Client: An aspartate on a helix of my target meets three binder side chains at once. The target is the C-terminal domain-containing protein of the Fic-like (filamentation induced by cAMP) type, and the binder is a nanobody.

Target: MIDEVTAVEGAPDVTDQVGTKQGLSKEQVDLLQTCVEEAPITRLMNVAGRSNRTKFRAAVLNPLLDSGLIEMTQPDSPRSPTQKYRLTALGKQILAKNKG

Starting nanobody: QVQLVESGGGLVQTGGSLRLSCAASGRTSSIQAVGWFRQAPGKEREFVSSILVKIGYPFYANSVKGRFTISRDNAKNTVYLQMNSLKAEDTAVYYCAARIRITYIVTDEKLYDYWGQGTQVTVSS

A model of the two together, with the target as the first chain:
């Protein structure tokens, strides 16, 4: 079901996330906006104002990855020095609802 | 692997409230989302609400938005569904379900890997 894979909240879009804008912190919104164009971890850390890579991965990056809001551009090479992160279809939809 | 146990169902009058709980055990760190689905007699099972447990982001079916609130307590590995302003049409067996796979579809029950046995909610006038 291709449309269901690309749909953030699913069709018939049984969720209305509009008007609350909660569920995401400002840090998470800023990071998702940064991932509109692919971004390396160093840029994400800079946007978040965080300098500890290990703690940033555990507390900030991995929750976004695990929740399916962002994805690696090189999933087969997770440790690649050129790894970048981008929004998924879900991430785009949640970010759009949060802007609006 | 992952076991889910619902509780909190029962009989309530129209306009009343109930809180359902979904307690998870086993390999709970792998859970990416917990959802609530319901099935009324003679009807297809339908999506009610879900939460991305790692970040706490909720989703709601339009029929329950504003009346139901999903929340999580990760320390207890438990997800709650607070149901307010209950209506007769909310009468159903409510199932919690856990999704291990990372997927972008929140409402498709086929993408939920583990299911509870269900708890009955009956709303009477």
């Amino acid at each position: 079901m291709i449309d269901e894979v690309t749909a953030v909240e699913g069709a018939p879009d049984v969720t209305d996330q509009v008007g609350t804008k909660q569920g995401l912190s400002k840090e998470q919104v800023d990071l998702l906006q940064t991932c509109v164009e692919e971004a390396p971890i160093t840029r994400l850390m800079n946007v978040a104002g965080r300098s500890n890579r290990t703690k940033f991965r555990a507390a900030v990056l991995n929750p976004l990855l695990d929740s399916g809001l962002i994805e690696m551009t090189q999933p087969d090479s997770p440790r690649s020095p050129t790894q970048k992160y981008r929004l998924t279809a879900l991430g785009k939809q949640i970010l759009a609802k949060n802007k609006g | 692997q992952v076991q889910l146990v619902e509780s909190g169902g029962g009989l309530v009058q129209t306009g009343g409230s109930l809180r359902l709980s979904c307690a998870a055990s086993g390999r709970t760190s792998s859970i990416q989302a917990v959802g609530w689905f319901r099935q009324a007699p003679g009807k297809e099972r339908e999506f009610v609400s879900s939460i991305l447990v790692k970040i706490g982001y909720p989703f709601y079916a339009n029929s329950v938005k504003g009346r139901f609130t999903i929340s999580r307590d990760n320390a207890k590995n438990t997800v709650y569904l607070q149901m307010n302003s209950l209506k007769a049409e909310d009468t159903a067996v409510y199932y919690c379900a856990a999704r291990i796979r990372i997927t972008y579809i929140v409402t498709d029950e086929k993408l939920y890997d583990y299911w509870g046995q269900g708890t009955q909610v009956t709303v009477s006038s």

Consultant: Every structure and outcome here is computed, with nothing measured. Numbering runs sequentially along each chain, without an antibody scheme. That aspartate, Asp66, meets the binder's Gln32 in CDR1, Lys54 in CDR2 and Ile102 in CDR3. CDR2 also covers the target's Leu24, Pro63, Ser67, Leu69, Leu90 and Ile94.

Client: What happens with Leu52 to Tyr and Pro58 to Leu, in the binder's CDR2?

Consultant: The design ranks far lower than the start. Leu52 originally rests on target Ser67, while Pro58 grazes target Gln17 and Gly23. No reliable pose emerges afterward, so neither edit can be singled out.

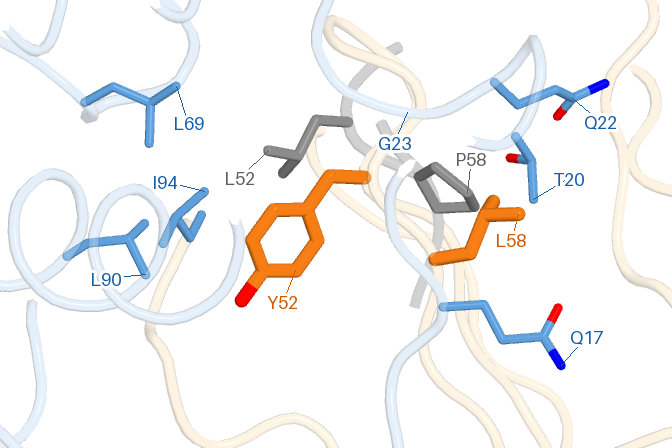
Leu52 to Tyr and Pro58 to Leu, with old side chains gray, new ones orange, and target residues including Gln17, Gly23 and Leu69 blue. Dashes in these pictures mark polar contacts in a single prediction; the text goes by what most predictions agree on, which may be fewer bonds.

Client: And Ile55 to Thr with Pro58 to Gln?

Consultant: This pair is predicted to bind far worse. Ile55 lies against target Pro63, Ser67 and Leu69, and the variant cannot be placed with confidence. A polar threonine may suit that mostly greasy patch poorly, though the glutamine could also matter.

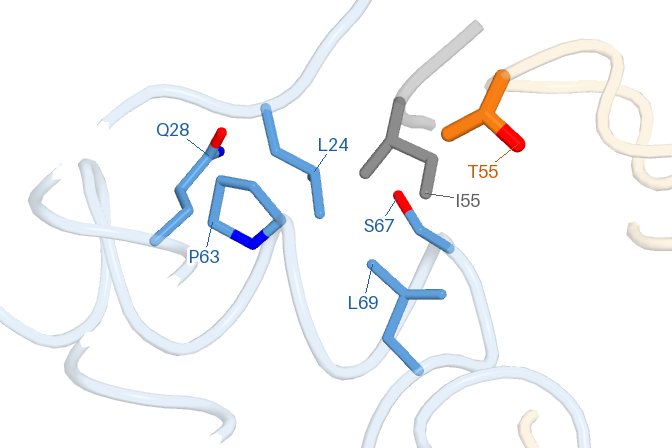
Ile55 to Thr near target Pro63, Ser67 and Leu69.

Client: What about Tyr104 to Glu, in CDR3?

Consultant: It ranks higher and becomes the running best. The tyrosine contacts target Gly68, Thr88 and Leu90 and hydrogen-bonds to Glu71. In a shifted pose, the glutamate lies on target Ala89 and Leu90, binder Ile102 gains target Ser67, and binder Ile105 leaves target Glu4. Removing the ring may let the loop settle better.

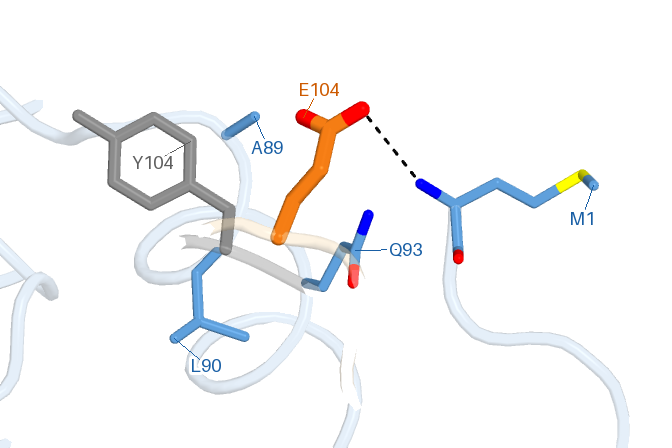
Tyr104 to Glu near target Ala89 and Leu90, with the old binder overlaid on the new pose.

Client: Leu52 to Arg, with Thr103 to Asn in CDR3?

Consultant: The predicted effect is strongly negative. In the running best, Leu52 skims target Ser67, Leu69 and Ile94, and Thr103 skims target Leu90. The variant has no dependable pose. A charge beside those hydrophobic residues is a plausible cause, but the edits are not separated.

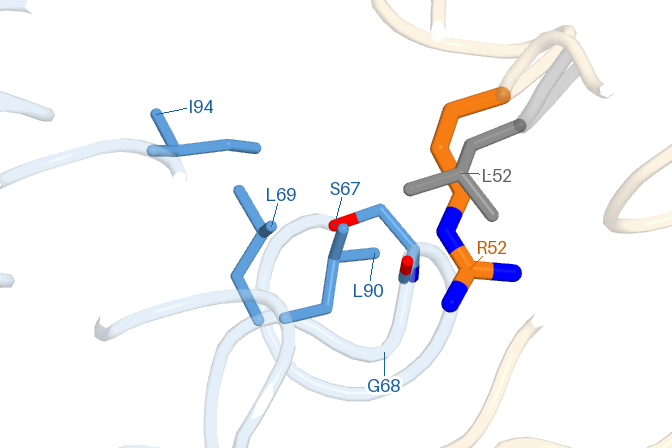
Leu52 to Arg near target Ser67, Leu69 and Ile94.

Client: Tyr57 to Ile in CDR2, with Thr107 to Met in CDR3?

Consultant: That comes out far behind in the prediction. Tyr57 covers target Gly23, Leu24 and Ile94, and Thr107 meets target Val5. The new pose is too uncertain to read, although isoleucine probably cannot span what the ring does.

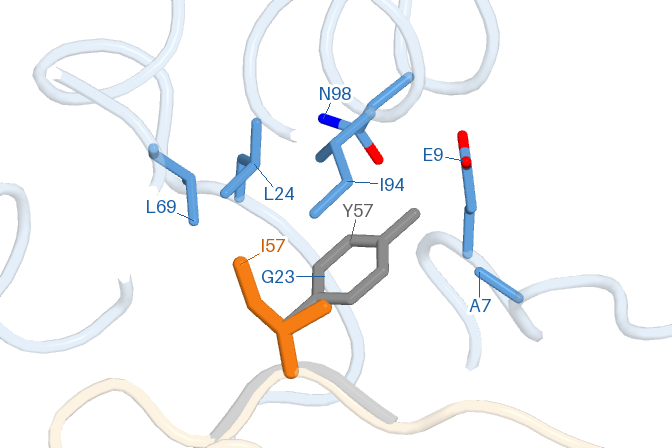
Tyr57 to Ile near target Gly23, Leu24 and Ile94, with the variant overlaid on the earlier pose.

Client: Thr103 to Pro and Ile105 to Gln, both in CDR3?

Consultant: Together they are predicted to bind better, and both join Glu104 in the running best. Position 103 trades its light touch on target Leu90 for packing on Ser67, while position 105 has no lasting contact before or after. As the pose moves, binder Ile102 leaves target Ser67 and binder Glu104 leaves target Leu90. Proline may stiffen the loop usefully, but the gain belongs to the pair.

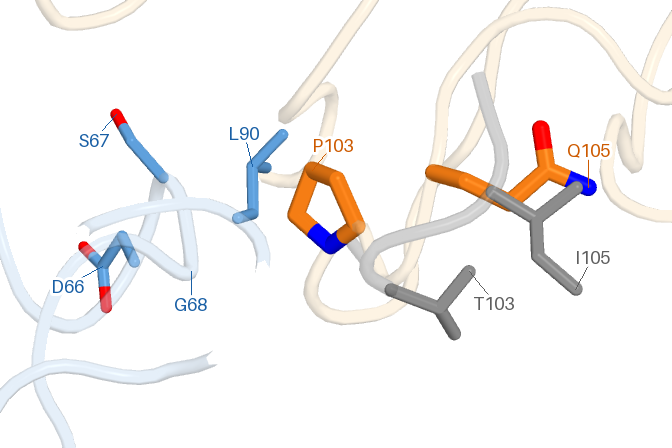
Thr103 to Pro and Ile105 to Gln with target Ser67 and Leu90, the old binder overlaid on the new pose.

Client: How does Tyr57 to Val fare?

Consultant: It ranks far lower. The tyrosine now hydrogen-bonds to target Asn98 besides covering Gly23, Leu24 and Ile94. Valine, in a shifted pose, keeps only Leu24, which suggests that both reach and the hydroxyl matter.

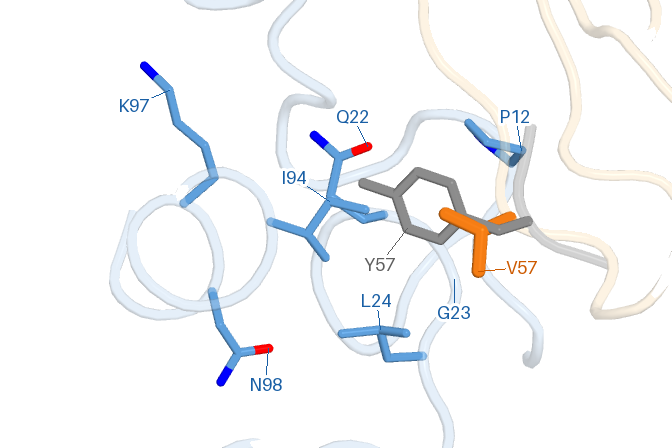
Tyr57 to Val near target Leu24, Ile94 and Asn98.

Client: Leu52 to Ile?

Consultant: Binding is predicted to be far weaker. Leucine sits on target Ser67, whereas its isomer yields no trustworthy pose. Since hydrophobicity hardly changes, shape seems important here.

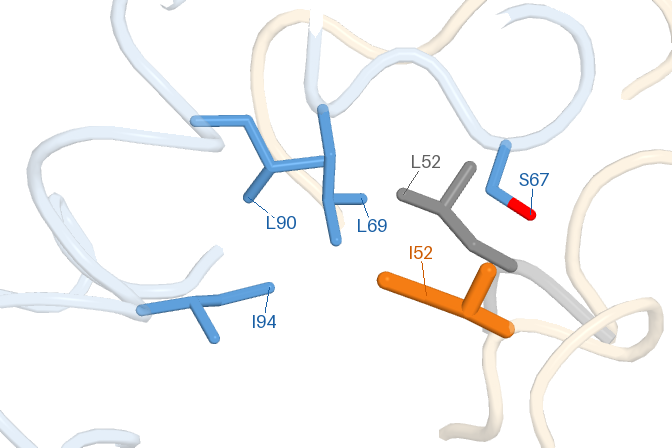
Leu52 to Ile near target Ser67, Leu69 and Leu90.

Client: Ile55 to Val with Tyr57 to Trp?

Consultant: This design falls far behind in the prediction. The nanobody docks differently: valine keeps the isoleucine's partners and adds target Leu64. Tryptophan keeps target Leu24 but exchanges Gly23, Ile94 and the Asn98 bond for Gln28, Leu32, Leu64 and Leu69. Fresh hydrophobic contacts apparently do not compensate for the original arrangement.

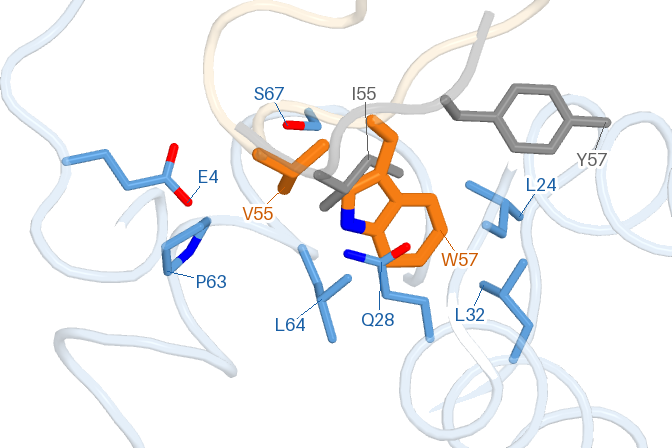
Ile55 to Val and Tyr57 to Trp near target Leu24, Gln28, Pro63 and Leu64.

Client: Ile102 to Phe, in CDR3?

Consultant: It is predicted to bind far worse. Isoleucine brushes target Leu65, Asp66 and Gly68, but phenylalanine finds no stable partner. Binder Gln32 also loses target Asp66, and binder Leu52 and Pro103 lose target Ser67, as if the ring displaces the loops.

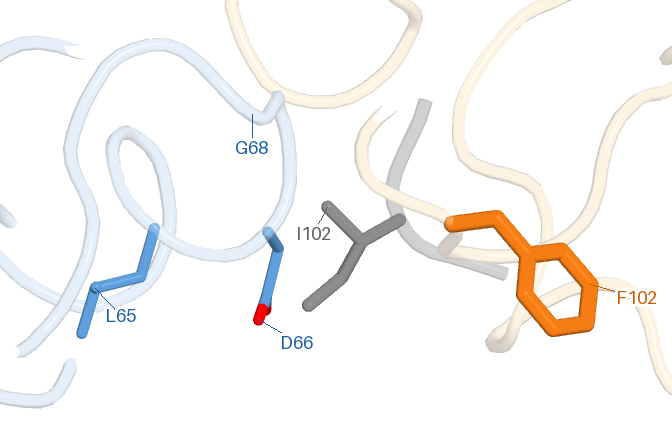
Ile102 to Phe near target Leu65, Asp66 and Gly68.

Client: Pro103 to Val?

Consultant: The predicted effect is large and negative. Proline's packing on target Ser67 gives way to glancing contact with Ser67, Gly68 and Leu90. Despite some new packing elsewhere, the shift brings binder Glu104 near target Glu71, where the like charges may repel.

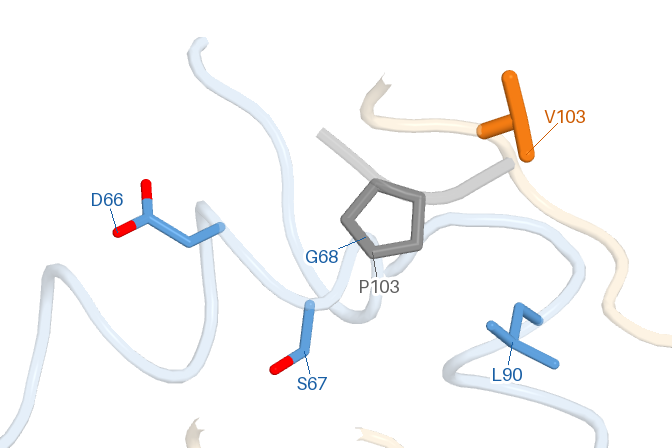
Pro103 to Val near target Ser67, Gly68 and Leu90.

Client: And Pro103 to Ser?

Consultant: It ranks lower, though less severely. Serine only grazes target Ser67 and Gly68, and the same two glutamates approach each other. Both replacements point to proline holding a useful loop shape.

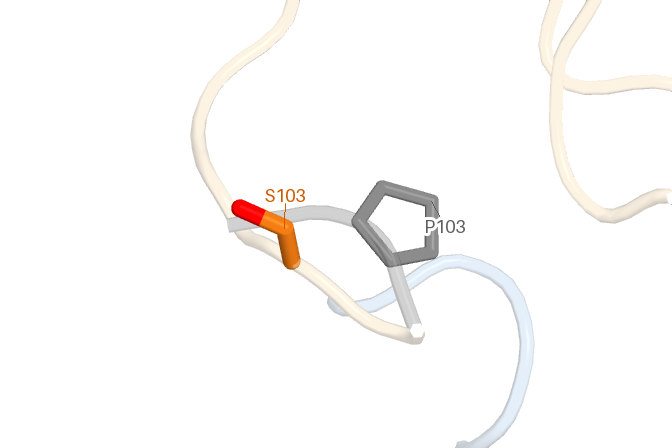
Pro103 to Ser, with the old binder overlaid on the new pose.

Client: Ile102 to Pro?

Consultant: This comes out ahead in the prediction and becomes the running best. Where isoleucine merely brushes the target, proline packs against its Asp66, although binder Ile55 loses target Leu69 in the shift. A compact, rigid residue seems to fit where phenylalanine's bulk does not.

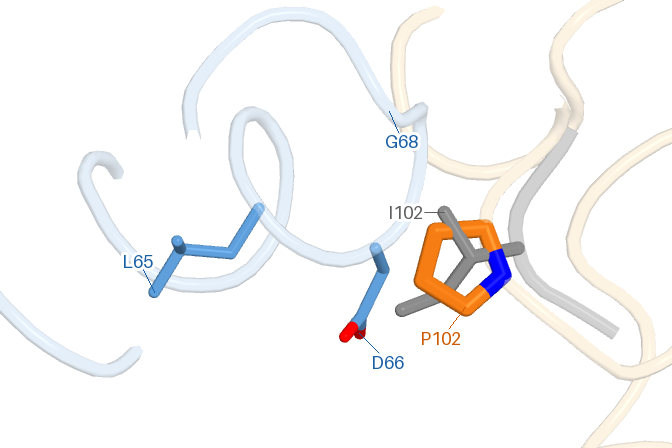
Ile102 to Pro near target Leu65, Asp66 and Gly68.

Client: Pro58 to Leu alone?

Consultant: It ranks about level and is not kept. A faint contact with target Gln22 firms up, and binder Ile55 regains target Leu69, but binder Phe59 loses target Leu90, so the changes may cancel. This hints that Leu52 to Tyr drives the earlier pair's loss, though the background differs.

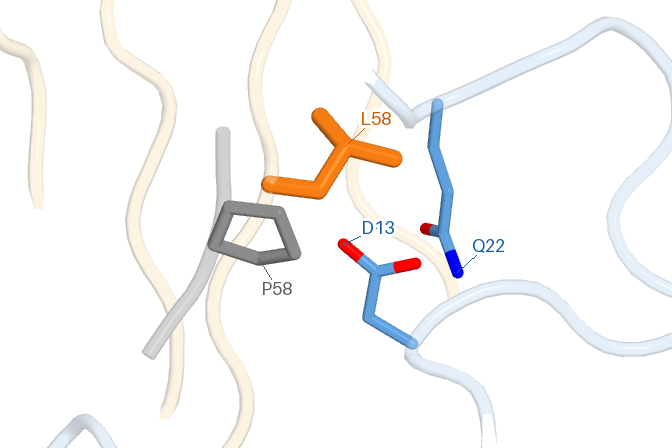
Pro58 to Leu near target Asp13 and Gln22.

Client: Pro58 to Leu with Ile100 to Val, in CDR3?

Consultant: Predicted binding is essentially unchanged, so the running best stands. Position 58 loses its faint touch on target Gln22, and position 100 has no consistent contact either way. The same trade of target Leu90 for Leu69 appears.

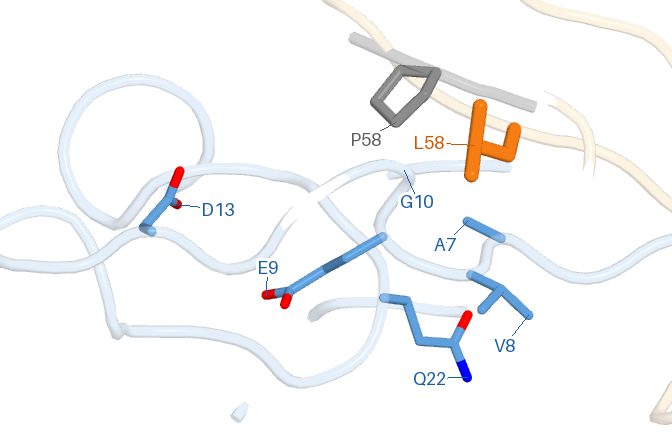
Pro58 to Leu near target Glu9, Asp13 and Gln22.

Client: Thr107 to Gly?

Consultant: It ranks far lower. Threonine has no steady partner by now and glycine just reaches target Ile2, so local contacts do not explain it. Elsewhere, binder Lys54 loses target Pro63 and binder Pro102 loses target Asp66, perhaps because glycine loosens CDR3.

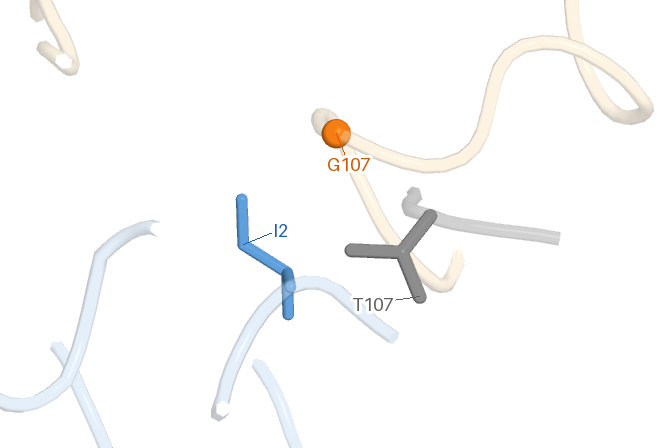
Thr107 to Gly near target Ile2.

Client: Which design is best overall?

Consultant: The one carrying Ile102 to Pro, Thr103 to Pro, Tyr104 to Glu and Ile105 to Gln. It ranks far higher than the start, with a confidently predicted interface.

Final nanobody: QVQLVESGGGLVQTGGSLRLSCAASGRTSSIQAVGWFRQAPGKEREFVSSILVKIGYPFYANSVKGRFTISRDNAKNTVYLQMNSLKAEDTAVYYCAARIRPPEQVTDEKLYDYWGQGTQVTVSS

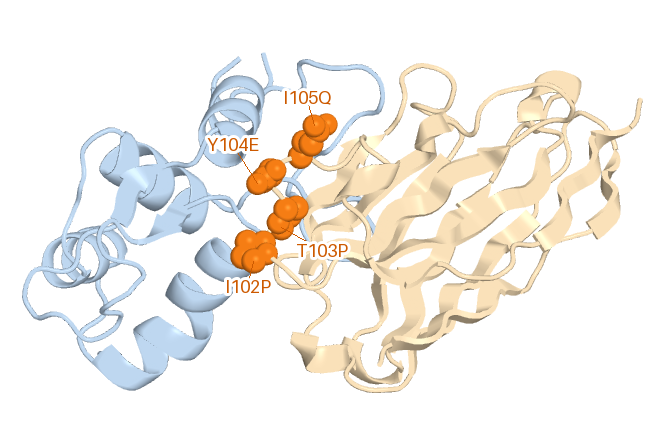
The final complex, with the target pale blue, the binder pale orange and side chains that differ from the start as orange spheres.

Client: So what does this target want from a binder?

Consultant: The predictions favor a close fit around target Pro63, Asp66 and Ser67. The binder supplies it with a Lys54 salt bridge to Asp66, packing from Gln32, aliphatic Leu52 and Ile55, and compact prolines at 102 and 103. Alongside, binder Tyr57 spans target Gly23, Leu24 and Ile94 and bonds to Asn98, binder Phe59 covers target Leu90 and Ile94, and framework Lys65 pairs with target Glu9.

On the binder, they also favor glutamate over tyrosine at 104, ideally held away from target Glu71, and tolerate leucine at 58 and valine at 100. They argue against reshaping Leu52, replacing Tyr57 or Pro103, and putting a bulky aromatic at 102 or glycine at 107.